User: The site on this Streptomyces GNAT family acetyltransferase mixes hydrophobic side chains with charged ones, so a binder has to cover greasy surface while accommodating the charges. I'm starting from a 72-residue minibinder.

Target: MSDPEIRDDRAAGRLEAVSGGEVVGRIEYFVLESPERALVPVHTVVEPAHEGKGIAGSLARELYALAGREHSAVASLCPYVTKWAERHPDEAQPADEALHAAAKDWLRAHPGRF

Starting binder: SDETEIYRFRDPKGDYIVVEVIRDKNGNLYARMYEEKADKNAPPGYIPPLLPVTEEQIEDLILIAMAKAARQ

The two are predicted to dock like this:
Amino acid sequence: MSDPEIRDDRAAGRLEAVSGGEVVGRIEYFVLESPERALVPVHTVVEPAHEGKGIAGSLARELYALAGREHSAVASLCPYVTKWAERHPDEAQPADEALHAAAKDWLRAHPGRF
Amino acid sequence: SDETEIYRFRDPKGDYIVVEVIRDKNGNLYARMYEEKADKNAPPGYIPPLLPVTEEQIEDLILIAMAKAARQ
Repeated sequence: MSDPEIRDDRAAGRLEAVSGGEVVGRIEYFVLESPERALVPVHTVVEPAHEGKGIAGSLARELYALAGREHSAVASLCPYVTKWAERHPDEAQPADEALHAAAKDWLRAHPGRF
Repeated sequence: SDETEIYRFRDPKGDYIVVEVIRDKNGNLYARMYEEKADKNAPPGYIPPLLPVTEEQIEDLILIAMAKAARQ
């Protein structure tokens, strides 16, 4: 029974799964402040040795839980997180189209900043 | 047979952010994004599994890869 610990490195924009003192998976995200506050996941990584253990799904679930605790939306640009949310509508509210577009506009305006 | 497109965006360190896109013979699209070290002696980087994607999601991945390459 060695489920990885999930921790949020907000300054780095990384939600990390840790097992045995090593990061074994992560979601990379940035924070959008306008038109509303949102976490924007952009990349999900799981170490190959730890694939098939549900780590990416646990990370996605924690990302939505974290956003909920902060009263933030989630506007996913990450295909894995988007697919996970579609399969878990009771845990993941979809972002509206304007928020999703704003996330992409932010990324275009700030190359190299996330 | 499947068609593969590979987009590479070189970062300031000389490594690459890669977007790999596959279109199968039925027109379904799959993609992934990963980092590739230019140094062949470096430990191999992690390459995630391909996921089914839409055309818009491919454009998003390319945008993200360009932004990541500019970060370093």

Advisor: The structures and outcomes here are all computed, so treat them as plausible estimates rather than measurements. Each mutant is compared with the working design, the best one so far.

User: Could I64L weaken the interaction with the target?

Advisor: Yes, it is predicted to weaken it greatly. Ile64, on the binder's helix, rests against target Val42 and Leu77. Leucine trades Leu77 for target Phe114, and binder Met33 loses its backbone hydrogen bond to target His43. Shape seems to matter here, beyond hydrophobicity.

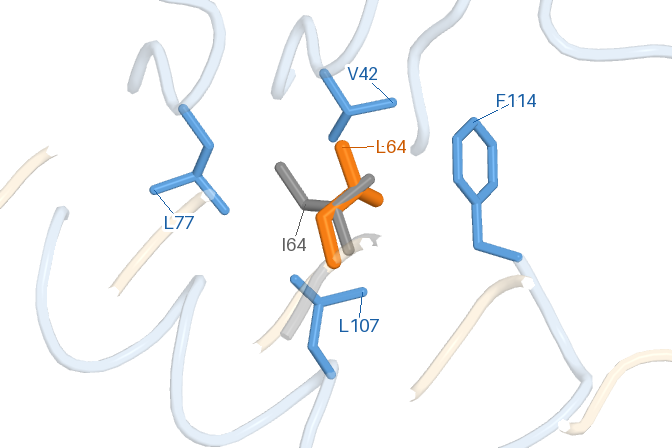
I64L, with the old side chain gray, the new one orange, and target Val42, Leu77, Leu107 and Phe114 blue. These views use one predicted model apiece and draw its polar contacts as dashes; the text goes by what most predictions agree on, which may be fewer bonds.

User: Does M33H cost us anything in binding?

Advisor: No, predicted binding holds. Histidine keeps this strand position's contacts with target His43 and adds a hydrogen bond to it, as does binder Lys68. The extra bonds bring no clear benefit, so Met33 stays.

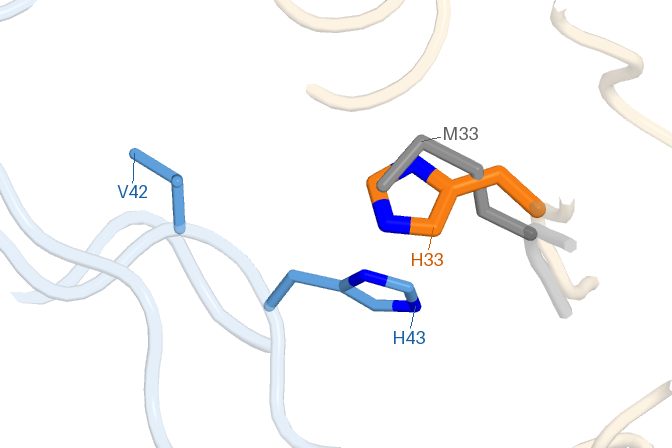
M33H beside target Val42 and His43.

User: I only have budget for mutants that improve binding. Does E56Q/D60A qualify?

Advisor: It qualifies; predicted binding rises, making this the working design. Both helix residues give up salt bridges to target Lys104. Ala60 now lies against target Leu77 and Lys104, while binder Glu59 pairs with target Lys104 and Arg108.

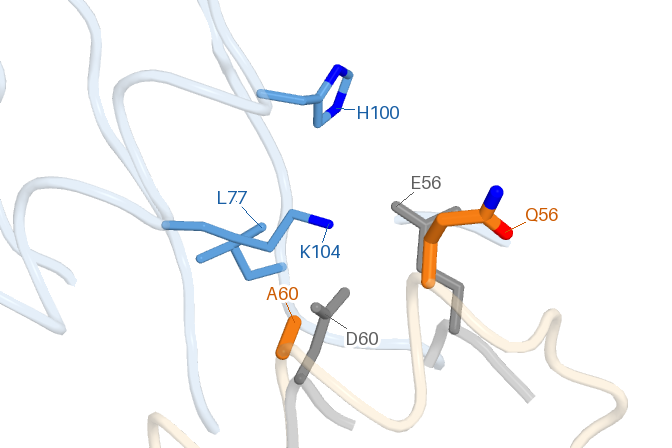
E56Q/D60A near target Leu77, His100 and Lys104.

User: Could A60D, restoring the aspartate, weaken the interaction?

Advisor: Yes, the modelled interaction weakens, so Ala60 stays. Aspartate regains the salt bridge to target Lys104, but contact with target Leu77 disappears, along with binder Glu59's bridges. This suggests that alanine itself contributes to the previous gain.

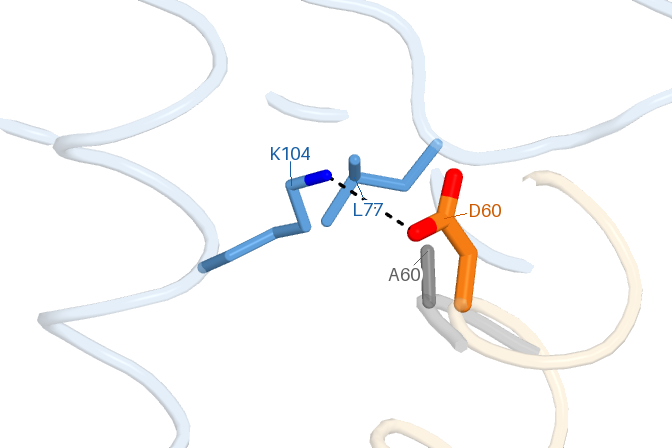
A60D beside target Leu77 and Lys104.

User: Does V53A/L63V cost us any binding?

Advisor: Yes, a large loss is predicted. Binder Val53, on a strand, touches target Pro79, and Leu63, on the helix, meets target Lys104, Leu107 and Arg108. Shortening both may remove useful packing, but the mutant cannot be placed reliably, and neither substitution can be singled out.

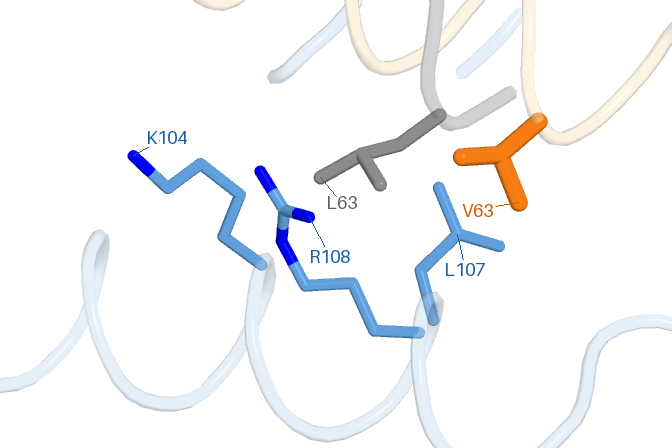
L63V with target Lys104, Leu107 and Arg108.

User: Does A60D/L61Q earn a place in my budget?

Advisor: It doesn't; predicted binding is flat, so the working design stands. Asp60 again pairs with target Lys104. Gln61 keeps leucine's contact with target Pro79 and adds a hydrogen bond to the backbone of target Leu77. Since A60D alone hurts, glutamine appears to compensate.

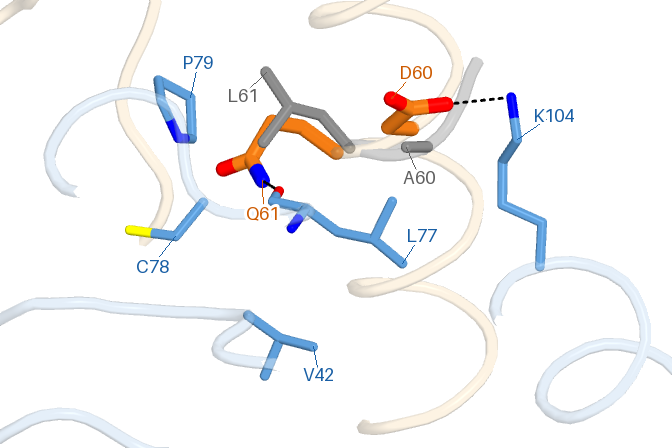
A60D/L61Q near target Leu77, Pro79 and Lys104.

User: Could Y46P/P52A weaken the interaction?

Advisor: Unlikely; it is expected to stay similar, and neither substitution is kept. Binder Tyr46, in a loop, covers target Val45, Val46 and Glu51, whereas proline meets Val45 and Pro48. Binder Pro52 only grazes target Lys83, so alanine has little contact to lose.

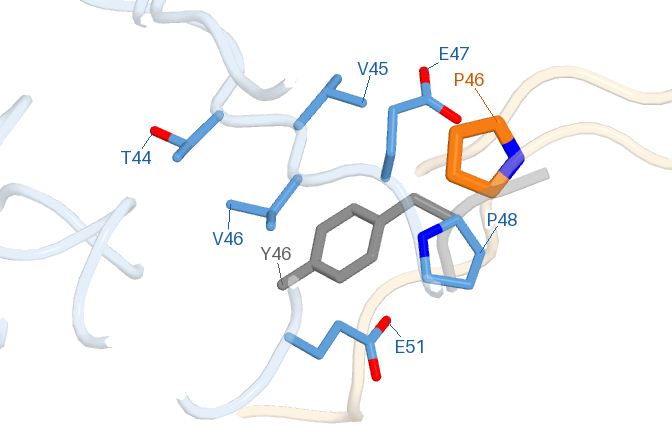
Y46P beside target Val45, Val46, Pro48 and Glu51.

User: Is there a binding cost to M33L/K68M?

Advisor: No, it gains predicted binding and becomes the working design. Leu33 touches target His43 more lightly than methionine does. On the helix, Met68 keeps lysine's contacts with target His43 and Phe114 but drops the salt bridge to target Glu28. Binder Arg71 takes over that bridge, and binder Glu35 hydrogen-bonds to His43. Either substitution could be responsible.

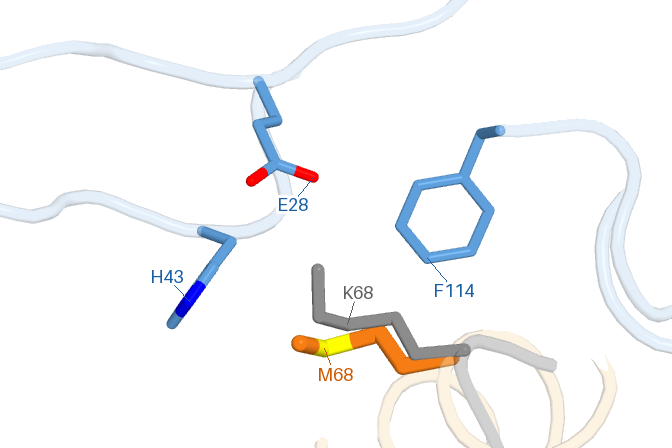
K68M among target Glu28, His43 and Phe114.

User: Does I64M qualify as an improvement?

Advisor: It doesn't; computed binding falls sharply. Long, flexible methionine may fit poorly where isoleucine meets target Val42 and Leu77, though no dependable bound structure emerges to show it.

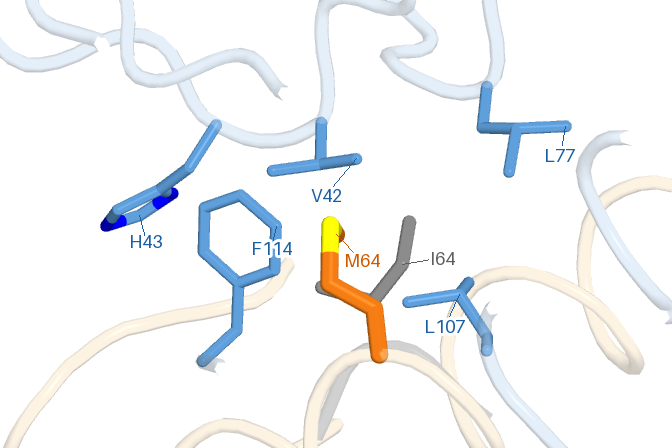
I64M near target Val42, Leu77 and Phe114.

User: Might E35A/Y46F weaken the interaction?

Advisor: Yes, it is predicted to be much weaker. On the binder's strand, Ala35 loses glutamate's salt bridge to target Arg26 and hydrogen bond to target His43, though it also removes a like charge near target Glu28. Phe46 keeps target Val45 but exchanges Val46 and Glu51 for Pro48. The lost polar bonds are a plausible cause, but their effect isn't isolated.

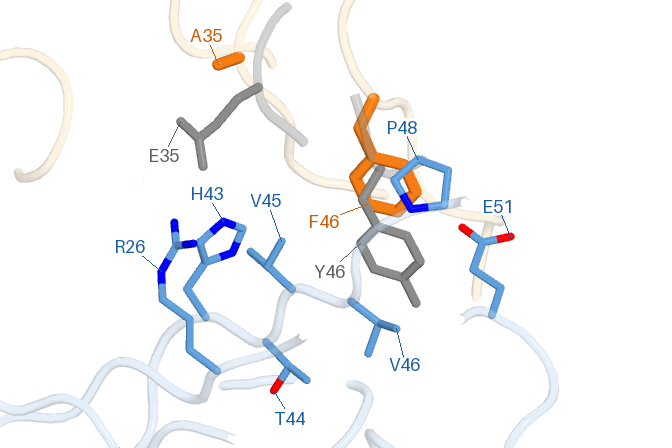
E35A/Y46F with target Arg26, His43, Val45 and Glu51.

User: Does I64V cost us anything?

Advisor: No, modelled binding improves, and Val64 joins the working design. It touches target Val42 and Leu77 just as isoleucine does, so the contacts don't explain the gain. Perhaps keeping the branch at the beta carbon with less bulk gives an easier fit.

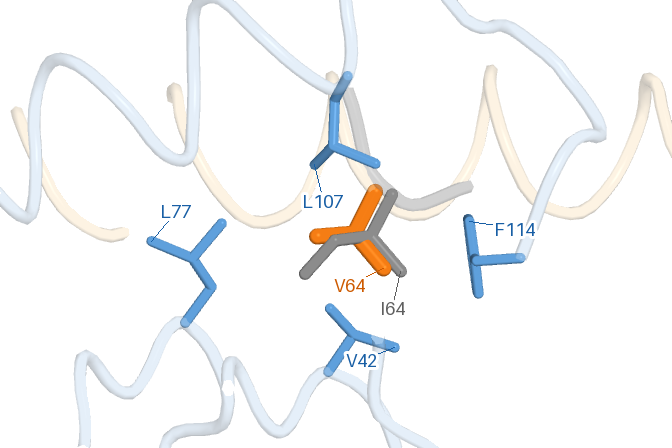
I64V beside target Val42 and Leu77.

User: Is V64N worth my budget?

Advisor: No, expected binding drops steeply, and the binder's placement becomes uncertain. Asparagine is close to valine in size, but its amide would probably lack hydrogen-bond partners against target Val42 and Leu77.

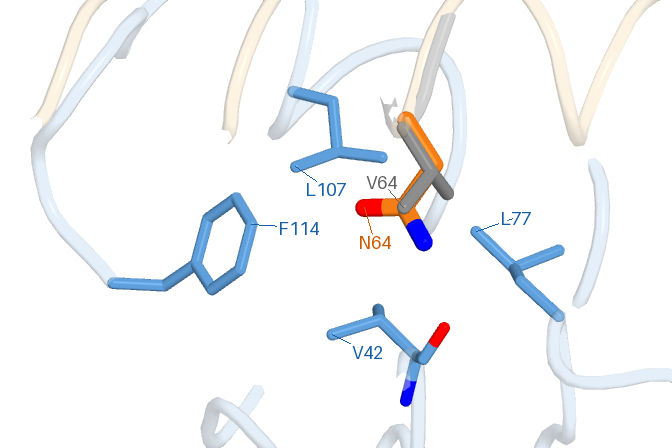
V64N laid onto the working design's pose, near target Val42 and Leu77.

User: Could E35F/L63I weaken the interaction?

Advisor: Yes, severely, by prediction. Phe35 leans on target His43 but loses glutamate's hydrogen bond there and its salt bridge to target Arg26. Ile63 retains target Lys104 and Arg108 and adds Leu107. Suspicion again falls on losing Glu35, although isoleucine could also contribute.

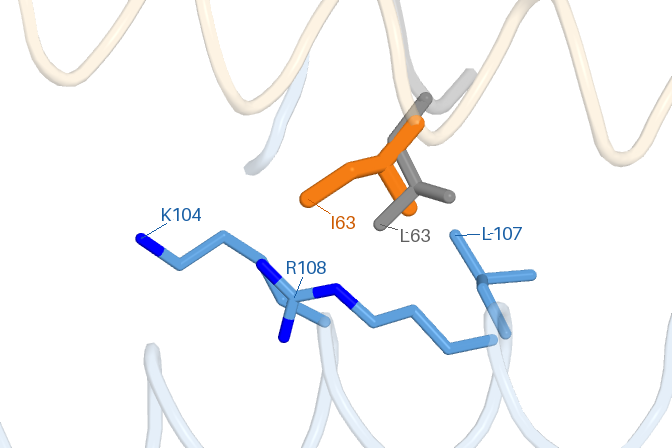
L63I alongside target Lys104, Leu107 and Arg108.

User: Do we give up any binding with G45I/V64Q?

Advisor: Yes, the predicted loss is large, with no trustworthy arrangement of the complex. Binder Gly45, in a loop, only brushes target Pro48. Isoleucine might strain that loop, while glutamine would bring a polar group to target Val42 and Leu77. Either could hurt.

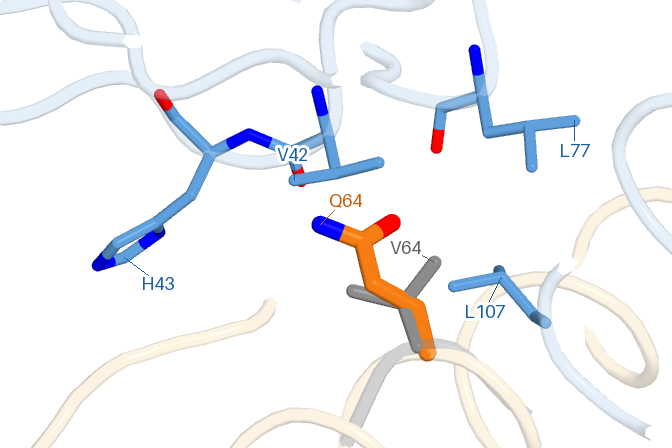
V64Q overlaid on the working design's pose, near target Val42, His43 and Leu77.

User: Does M68V/A70Y make the cut?

Advisor: It doesn't; computed binding is far lower. Val68 loses methionine's contact with target His43 and scarcely reaches target Phe114. Tyr70, despite its size, only skims target Pro111, where alanine sits closely. Binder Arg71 also leaves target Gly112, suggesting that this end of the helix loosens.

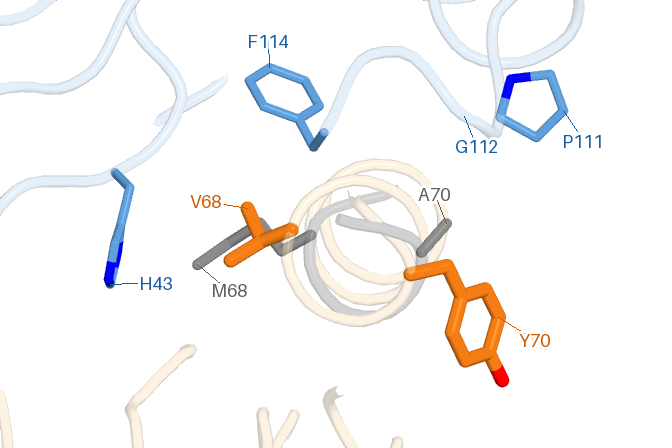
M68V/A70Y with target His43, Pro111, Gly112 and Phe114.

User: Could Y46L/M68H weaken the interaction?

Advisor: Yes, it is expected to weaken greatly. Leu46 keeps target Val45 but swaps Val46 and Glu51 for Glu47 and Pro48. His68 keeps target Phe114 but loses His43, and binder Glu35 loses its bonds to target Arg26 and His43. The damage may therefore be partly indirect.

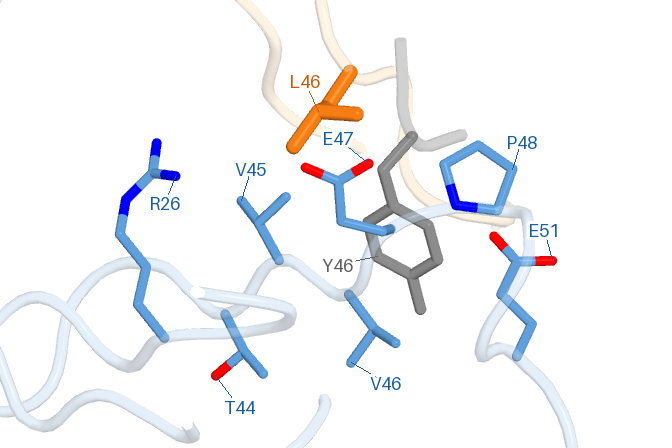
Y46L near target Val45, Val46, Glu47, Pro48 and Glu51.

User: Does A60F/L61F cost us binding?

Advisor: Yes, a great deal in the prediction. Phe60 keeps target Lys104 but loses Leu77. Phe61 still meets target Pro79, while binder Val53 no longer does. Two rings may be too bulky for this face of the helix.

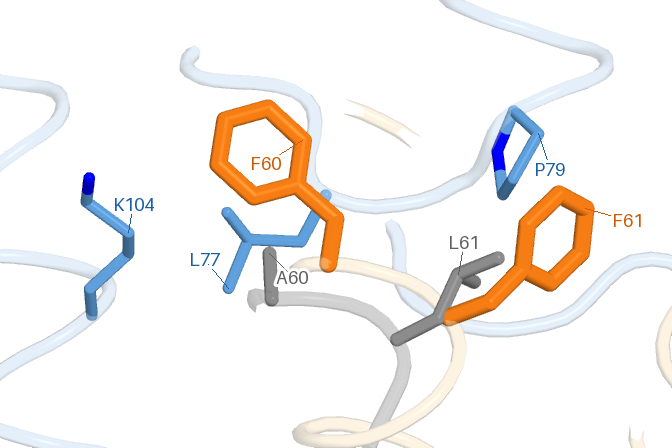
A60F/L61F beside target Leu77, Pro79 and Lys104.

User: Which design is best overall?

Advisor: The one carrying M33L/E56Q/D60A/I64V/K68M, which is predicted to bind far better than the start and has a confidently modelled interface.

Final binder: SDETEIYRFRDPKGDYIVVEVIRDKNGNLYARLYEEKADKNAPPGYIPPLLPVTEQQIEALILVAMAMAARQ

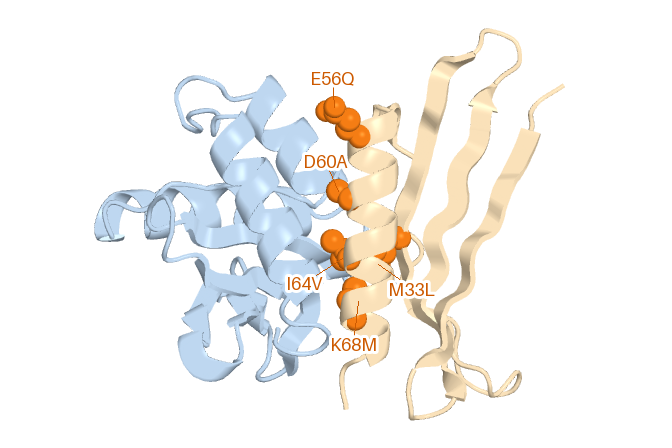
The final complex, with the target pale blue, the binder pale orange and side chains that differ from the start as orange spheres.

User: What does this target want from a binder?

Advisor: The predictions favor a helix with compact nonpolar side chains: Val64 against target Val42 and Leu77, and Ala60 against target Leu77 and Lys104. Single substitutions support both choices.

The rest is inferred mostly from contacts and paired substitutions. Binder Leu51, Val53 and Leu61 cover target Pro79, and Leu63 lies along target Lys104 and Arg108. The binder's long Met68 reaches target His43 and Phe114, while its small Ala70 meets target Pro111. Complementary charges pair binder Glu35 with target Arg26, and binder Arg71 with target Glu28. The binder seems to tolerate histidine at 33, glutamine at 61, and proline in place of Tyr46 against target Val45.

The predictions disfavor leucine, methionine or asparagine at binder position 64 and, on its own, aspartate at 60. Less certainly, they argue against replacing Glu35, shortening the side chains at 53, 63 or 68, or putting aromatic rings at both 60 and 61.